Designing a minibinder against a cyclase family protein

A leucine projects from one of the target's helices, close to a stretch of beta strands lined with valine, isoleucine and methionine. This was the site addressed by an 89-residue minibinder, and the target was a cyclase family protein from Candidatus Scalindua sp., possibly just one domain of it. All structures and binding effects described here came from prediction, and none was measured.

Target sequence: MNVVVFGGSGFFDSHVADSNHTGTHIAALRHFSESGRTICEYSLDELIFKKPFLMDCPKGLEEAIEINDLTALSDLTDPDMLLIRTGFLKCRNQETYTYGHKNPYLSPNAARWIRDKFPYIKAIGIDCISISSYANREMGRKTHRVLLKEDGFKGLSVLIIEDLYIPYEISKLDELMVSSIYIEGIDSARCTVIGVVK

Starting binder: GYRIYILRAGAPLDTSKLSPELKELVKEAKKMSNEELFEALTEIQKLYEKDPDSILIKQMIQVVGNRIGQSVPVSKYKDGDIEIIVYNN

Structure prediction before any mutation:
């Protein structure tokens, strides 16, 4: 688990070394701030997404996802969830060091742009160990902070789902639901992601 | 028809804030075989198709889908025009 913690006073997170991570997980603001909600404070109905958008963003080692990669969002009416499929999860079982340390990531500028322009997005999921740069920890902390903070934006704190396998046979999702609200230690909760295609 | 993807096995649900109906469904789902879980989710999906805005039906999908994700291996299940596909990482 490769989660960067921010709080006003300190560090709430640990990360798991290279091999056997906890699996698909969801992080809420308390993961990074003592004043934020924990994931178990979310009801099941808050984890139902009626307008998910699946975006293919193929990326190589340590490459940033920038605003120019996300322009398809501008064609949508009030999406409430974004899934980013980079293809990087292919490294998970055979190239575990690469998966854990050299992931592509959402840049802080792109994260801020999402928060500014798409206030109904309540969660972002990604097929990487983290949505943030592991190789550049300072920058990585900024991405999580921008998504999870409650002030400075019109929309709510954006939940982050990481280590999510999104099979390429899925070309769209009509609804997405998340369940399994269990906080293991102080970090994040494992979750089940349920996609519906009509 | 509908396809339901179970993308990742999760931990057991925290039931403390669930309605009595959902708490009972969690208890029932714990007792079900893998085939019974697929049958249950198929029936819930039929209810969802008739009332796709029902929050309770969606929460029932979340409960049974989570239970499937905990224990059912990578597989596909089909009953008529409803298909359930289970993946893990």
């Amino acid at each position: 688990m490769n989660v960067v913690v921010f709080g006003g006073s300190g560090f709430f997170d640990s990360h798991v070394a290279d091999s056997n991570h906890t699996g698909t997980h969801i992080a809420a603001l308390r993961h990074f701030s003592e004043s934020g909600r924990t994931i178990c404070e979310y009801s099941l109905d808050e984890l139902i997404f009626k307008k998910p958008f699946l975006m293919d963003c193929p990326k190589g080692l340590e490459e940033a996802i920038e605003i120019n990669d996300l322009t398809a969002l501008s064609d949508l009416t009030d999406p409430d969830m974004l899934l980013i499929r980079t293809g990087f999860l292919k490294c998970r079982n055979q190239e575990t060091y690469t998966y854990g340390h050299k992931n592509p990531y959402l840049s802080p500028n792109a994260a801020r742009w999402i928060r500014d322009k798409f206030p109904y997005i309540k969660a972002i999921g990604i097929d990487c160990i983290s949505i943030s740069s592991y190789a550049n920890r300072e920058m990585g902390r900024k991405t999580h902070r921008v998504l999870l903070k409650e002030d400075g934006f019109k929309g709510l704190s954006v939940l982050i789902i990481e280590d999510l396998y999104i099979p390429y046979e899925i070309s769209k999702l009509d609804e997405l639901m998340v369940s399994s609200i269990y906080i293991e230690g102080i970090d994040s909760a494992r979750c089940t992601v349920i996609g519906v295609v009509k | 028809g509908y396809r339901i993807y179970i993308l990742r096995a999760g931990a057991p649900l925290d039931t403390s804030k669930l309605s009595p109906e959902l708490k009972e469904l969690v208890k029932e789902a714990k007792k079900m075989s893998n085939e019974e879980l697929f049958e249950a989710l198929t029936e819930i999906q039929k209810l969802y198709e008739k009332d796709p805005d029902s929050i309770l039906i969606k929460q029932m999908i979340q409960v049974v889908g989570n239970r499937i994700g905990q224990s059912v291996p990578v597989s596909k299940y089909k009953d008529g025009d409803i298909e359930i596909i289970v993946y893990n990482n």

In the starting model, the binder's first strand paired with the target's strand through V193, G195 and V197. Its third helix lay across the target's L44, I48 and M177, and its third strand reached the target's Y165, P167 and E169. Each variant carried binder substitutions made in the current lead, initially the starting design.

Swapped into the first strand, I6L did not appreciably alter predicted binding. Leucine rested against the target's I194 just as isoleucine had, suggesting that either hydrophobic shape suited this spot. The starting design remained the lead.

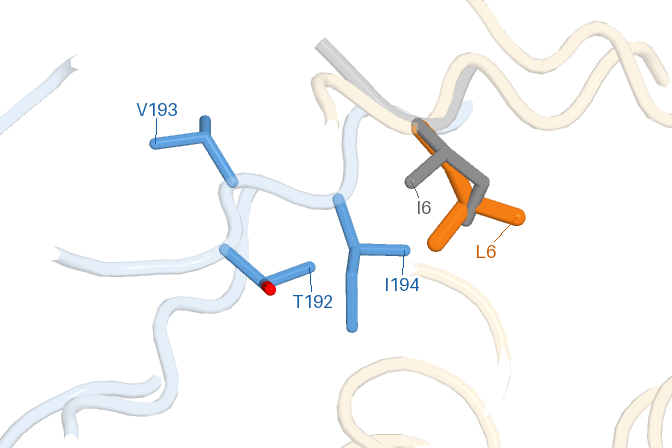
I6L near target T192, V193 and I194, with the old side chain gray, the new one orange and target residues blue. In every panel, a dashed line is a polar contact in that particular model; only those that persist from model to model count as bonds in the text.

Q59R, in the third helix, was expected to weaken binding and was dropped. Arginine kept glutamine's contact with the target's L44 and added a salt bridge to D45. Elsewhere, however, the binder's Y2 and L13 lost contacts and its R8 came near the target's like-charged R190. An exposed salt bridge may have been too little compensation.

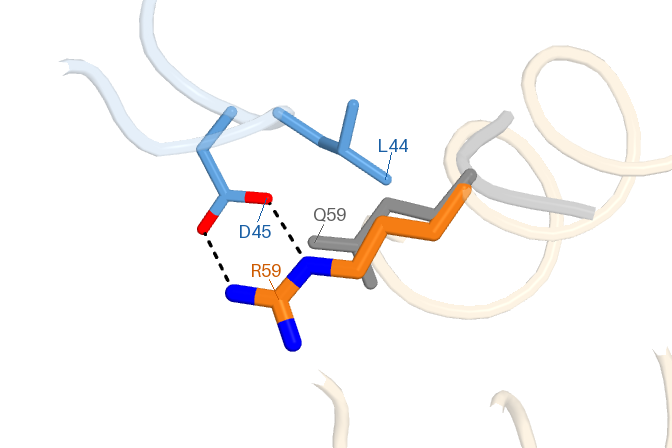
Q59R beside target L44 and D45.

The variant with Y5Q, R8E, Y48E and V63A fell far below the lead in the predictions. It could not be placed reliably on the target, so its contacts were unknown. It removed tyrosines that had covered the target's I170 and V197 (Y5) and hydrogen-bonded to E175 (Y48), both plausible costs, though neither was isolated.

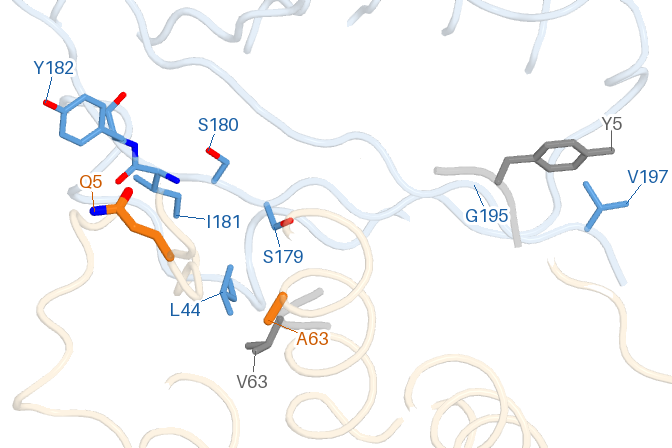
Y5Q and V63A laid onto the earlier design's pose, with target L44, S179 to Y182, G195 and V197.

Adding R8Q, L13Y and V63F made modelled binding much weaker. Glutamine hydrogen-bonded to the target's T24, which arginine had only grazed, and tyrosine kept leucine's contact with L44 while reaching Y182. Phenylalanine found no stable partner, and the binder's L18 left the target's L44. Crowding there was possible, but the contacts did not explain so large a loss.

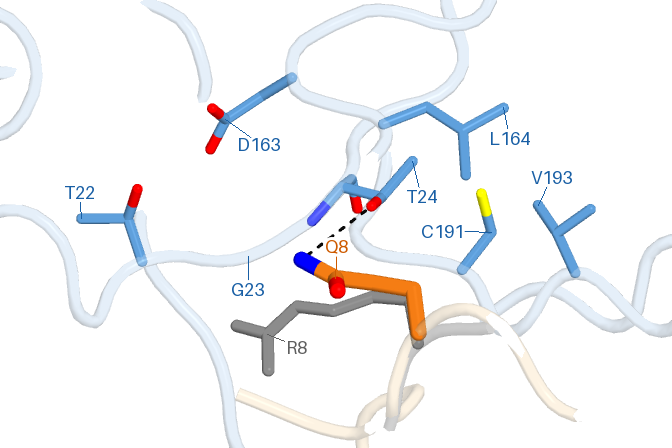
R8Q among target G23, T24, D163 and C191.

Introduced together, Y5P, Q62F and G65A severely impaired predicted binding, and the pose shifted. Proline, which has no backbone NH to offer a neighbouring strand, lost tyrosine's pairing with the target's G195. Phenylalanine still touched the target's L44 and M177 but could not reproduce glutamine's hydrogen bonds to the L44 and V178 backbone. Alanine contacted I194. Either polar loss could have mattered.

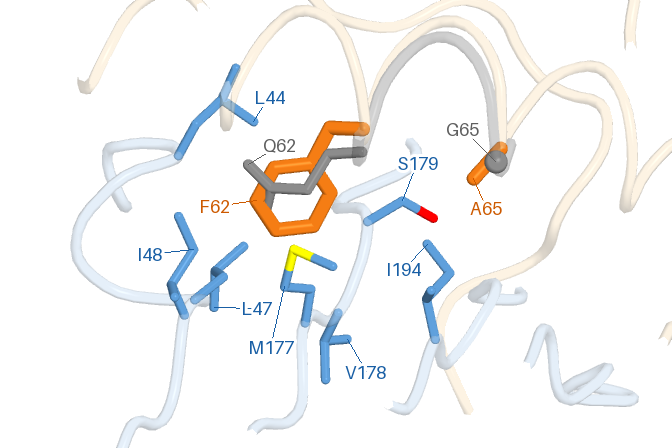
Q62F and G65A near target L44, M177, V178 and I194.

R3Y, Y5M, I6A and L13Y were expected to leave binding about as it was, and were not kept. The binder nonetheless moved: its first strand slid along the target's G195 and V193 and also paired with V4 and F6, while Y13 exchanged the target's L44 for C40 and I181. This different arrangement said little about tolerance in the original one.

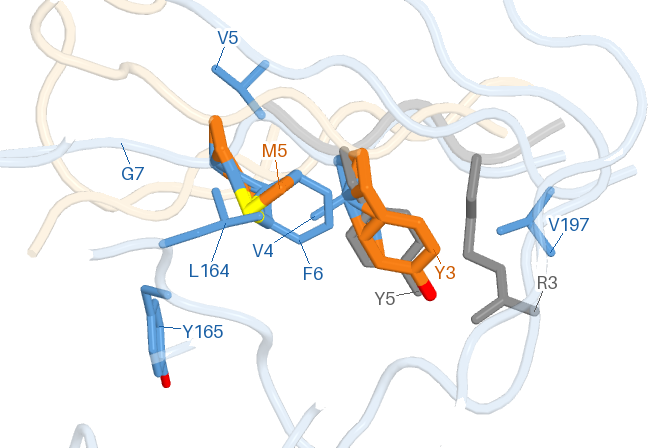
Y5M and R3Y near target V4 to G7, L164 and V197, with the old binder laid onto the new pose.

The set R8E, K46R and V74T outperformed the lead computationally and replaced it. In the loop after the first strand, glutamate formed a salt bridge with the target's R92, where arginine had made only glancing contacts. Positions 46 and 74 had no lasting target contact before or after. Charge complementarity was the likeliest explanation, although R8E was never tested alone and had not rescued the earlier variant lacking Y5 and Y48.

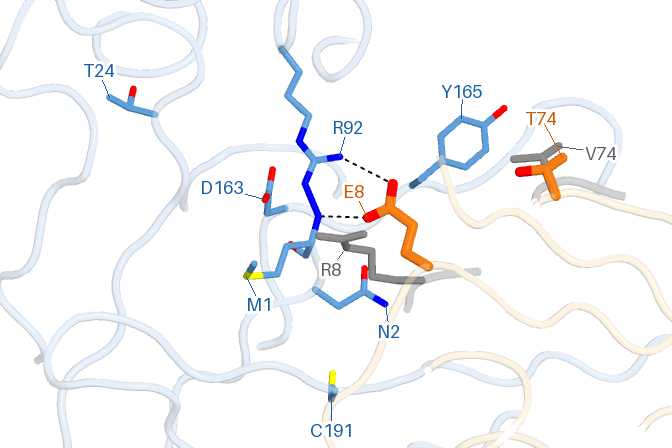
R8E and V74T, with target T24, R92, D163 and Y165.

With L7M, Q59N and Y87S added, binding was predicted to be far weaker. Methionine kept the pairing with the target's V193 but lost leucine's contact with P167. Serine likewise lost P167, along with tyrosine's hydrogen bond to E169. Asparagine left the target's L44 for I181 and Y182, and the bridge to R92 disappeared. Uncovering the proline probably contributed to the loss.

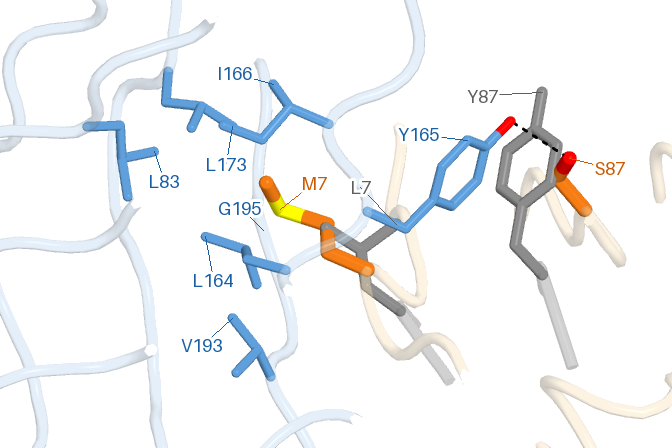
L7M and Y87S near target L164, Y165, I166 and V193.

Swapped in alone, Y2L boosted predicted binding and was carried forward. At the start of the first strand, leucine retained the target's K198 but gave up V196. The binder's Y48 now contacted that valine, and its K58 reached the target's M177. The smaller side chain may have let the helices settle closer.

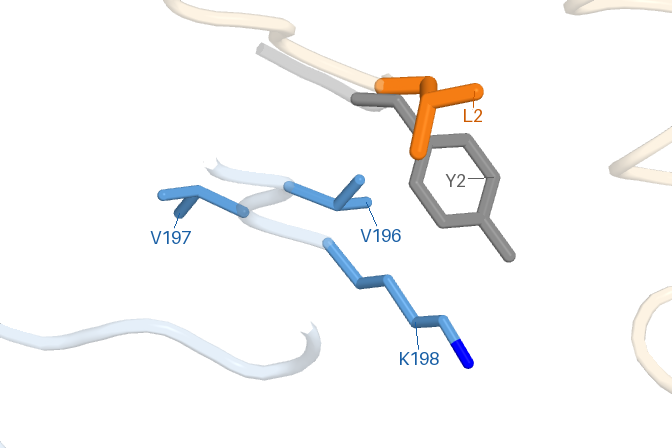
Y2L beside target V196, V197 and K198.

I55L was expected to leave binding essentially unchanged, so the lead stood. This third-helix leucine leaned on the target's D45, which isoleucine had only brushed. A hydrocarbon against an acidic side chain presumably offered little.

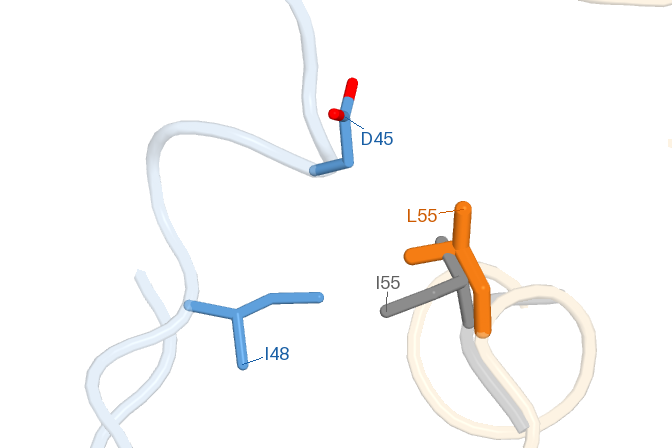
I55L beside target D45 and I48.

The combination of L2R, Y5F, L7T and R46K underperformed the lead in the models. The pose changed, with positions 5 and 7 losing their hold on the target's strand and the binder's third strand pairing with the target's N2 and V3 instead. Arginine left the target's K198, and position 46 stayed out of contact. Stripping hydrophobic bulk and a hydroxyl from the first strand may have loosened it.

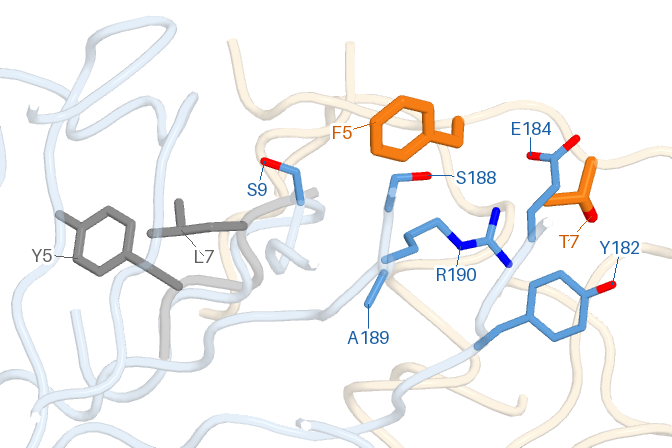
Y5F and L7T near target S9, Y182, E184 and R190, with the old binder laid onto the new pose.

Putting Q62R into the third helix made predicted binding weaker. Arginine kept the target's M177 and the hydrogen bond to the V178 backbone, but lost L44, including its backbone hydrogen bond, and I48. The long, charged side chain apparently could not link the target's helix and strand as glutamine had.

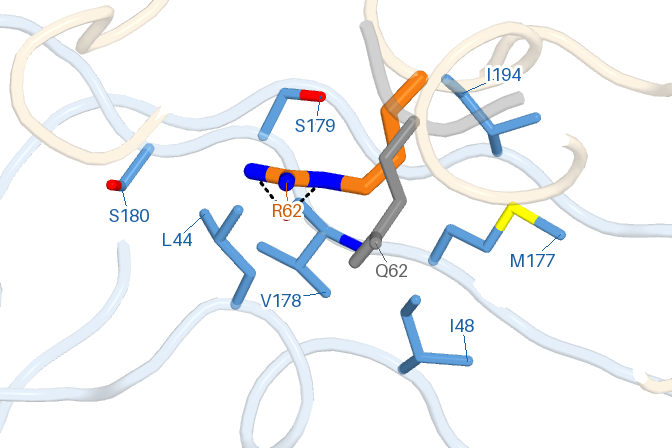
Q62R among target L44, I48, M177 and V178.

Introduced as a group, Q45F, I55L, M60Q and I85K improved modelled binding and gave a new lead. Phenylalanine in the second helix reached the target's V196, where glutamine had made no lasting contact. Lysine in the third strand formed a salt bridge with the target's E169, which isoleucine had merely skimmed. L55 again touched D45, and position 60 stayed off the target. Since I55L alone had been neutral, F45 and K85 were the likelier contributors.

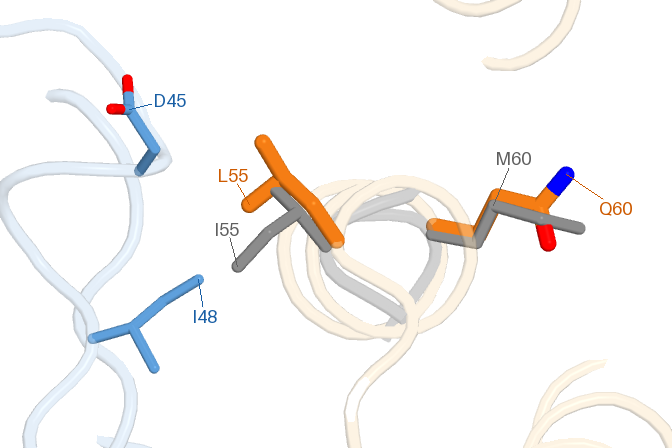
I55L and M60Q, with target D45 and I48.

R3H, Y5I and A11I were expected to weaken binding and were discarded. The binder shifted, with H3 and I5 pairing additionally with the target's N2 and V4, and I11 meeting R190 instead of Y182. Tyrosine's hydrogen bond to the target's E169 was lost, as were the binder's contacts with P167 and R92. The extra strand pairing apparently did not make up for these.

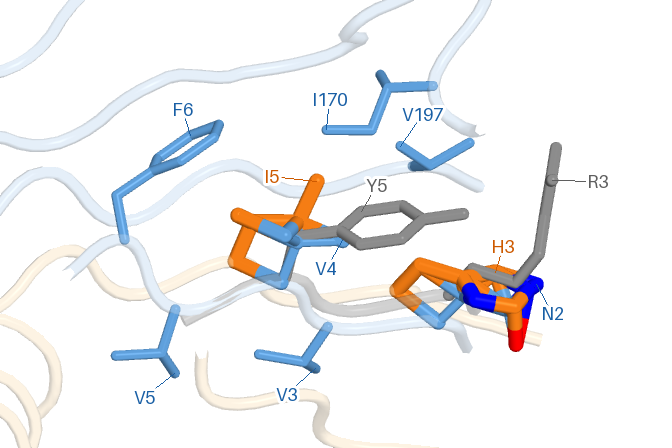
Y5I and R3H near target N2 to F6, I170 and V197.

The set R3I, E8L and Q62M ranked below the lead in predicted binding, again with a shifted pose. Isoleucine preserved the backbone pairing with the target's V197, but leucine forfeited glutamate's bonds to R92 and T24. Methionine lay well among the target's L44, L47, I48 and M177, yet lacked glutamine's side-chain hydrogen bonds. Hydrophobic contact seemed a poor exchange for these polar interactions.

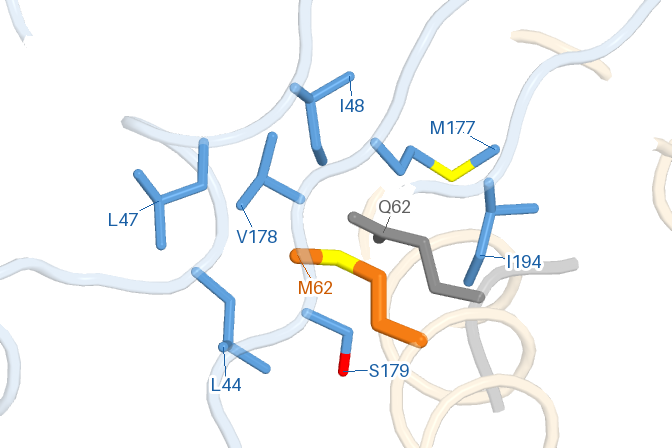
Q62M among target L44, L47, I48 and M177.

Q62N alone also made computed binding weaker. Asparagine, one methylene shorter, still hydrogen-bonded to the target's V178 backbone and touched S179, but no longer reached L44 or I48. Glutamine's length therefore seemed to matter as well as its amide.

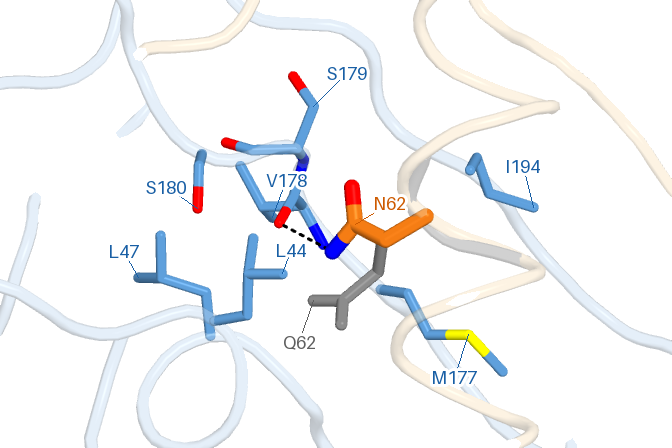
Q62N among target L44, L47, V178 and S179.

The best design was thus the lead carrying Y2L, R8E, Q45F, K46R, I55L, M60Q, V74T and I85K. It was predicted to bind far better than the start, with a confidently modelled interface.

Final binder: GLRIYILEAGAPLDTSKLSPELKELVKEAKKMSNEELFEALTEIFRLYEKDPDSLLIKQQIQVVGNRIGQSVPTSKYKDGDIEIKVYNN

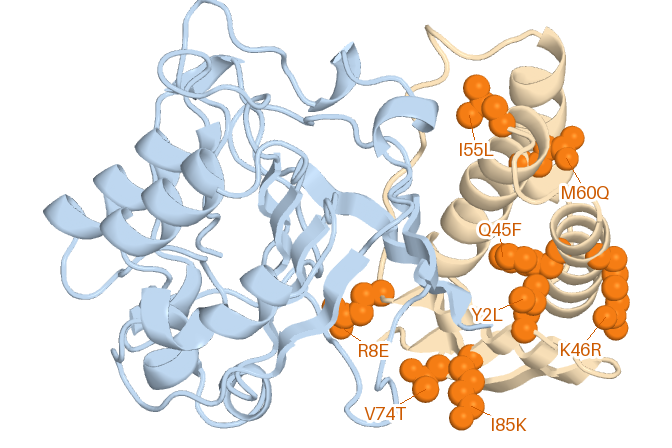
The final complex, with the target pale blue, the binder pale orange and side chains that differ from the start as orange spheres.

For this target, the predictions favored a binder strand paired with V193, G195 and V197, carrying tyrosine at position 5 over the target's E169 and I170, and leucine at 7 beside the binder's Y87, both covering the target's P167. Leucine was preferred to tyrosine at position 2, and either isoleucine or leucine served at 6. The clearest preference was glutamine at 62, bonding to the backbone of the target's L44 and V178.

Around that core, the models favored an acid at binder position 8 facing the target's R92, a base at 85 facing E169, and aromatics at 45 and 48 against V196, though this evidence came from grouped substitutions. They argued against arginine at 59, any of the tested replacements for Q62, proline in the pairing strand, and changes that uncovered the target's P167 or pulled the binder away from its L44.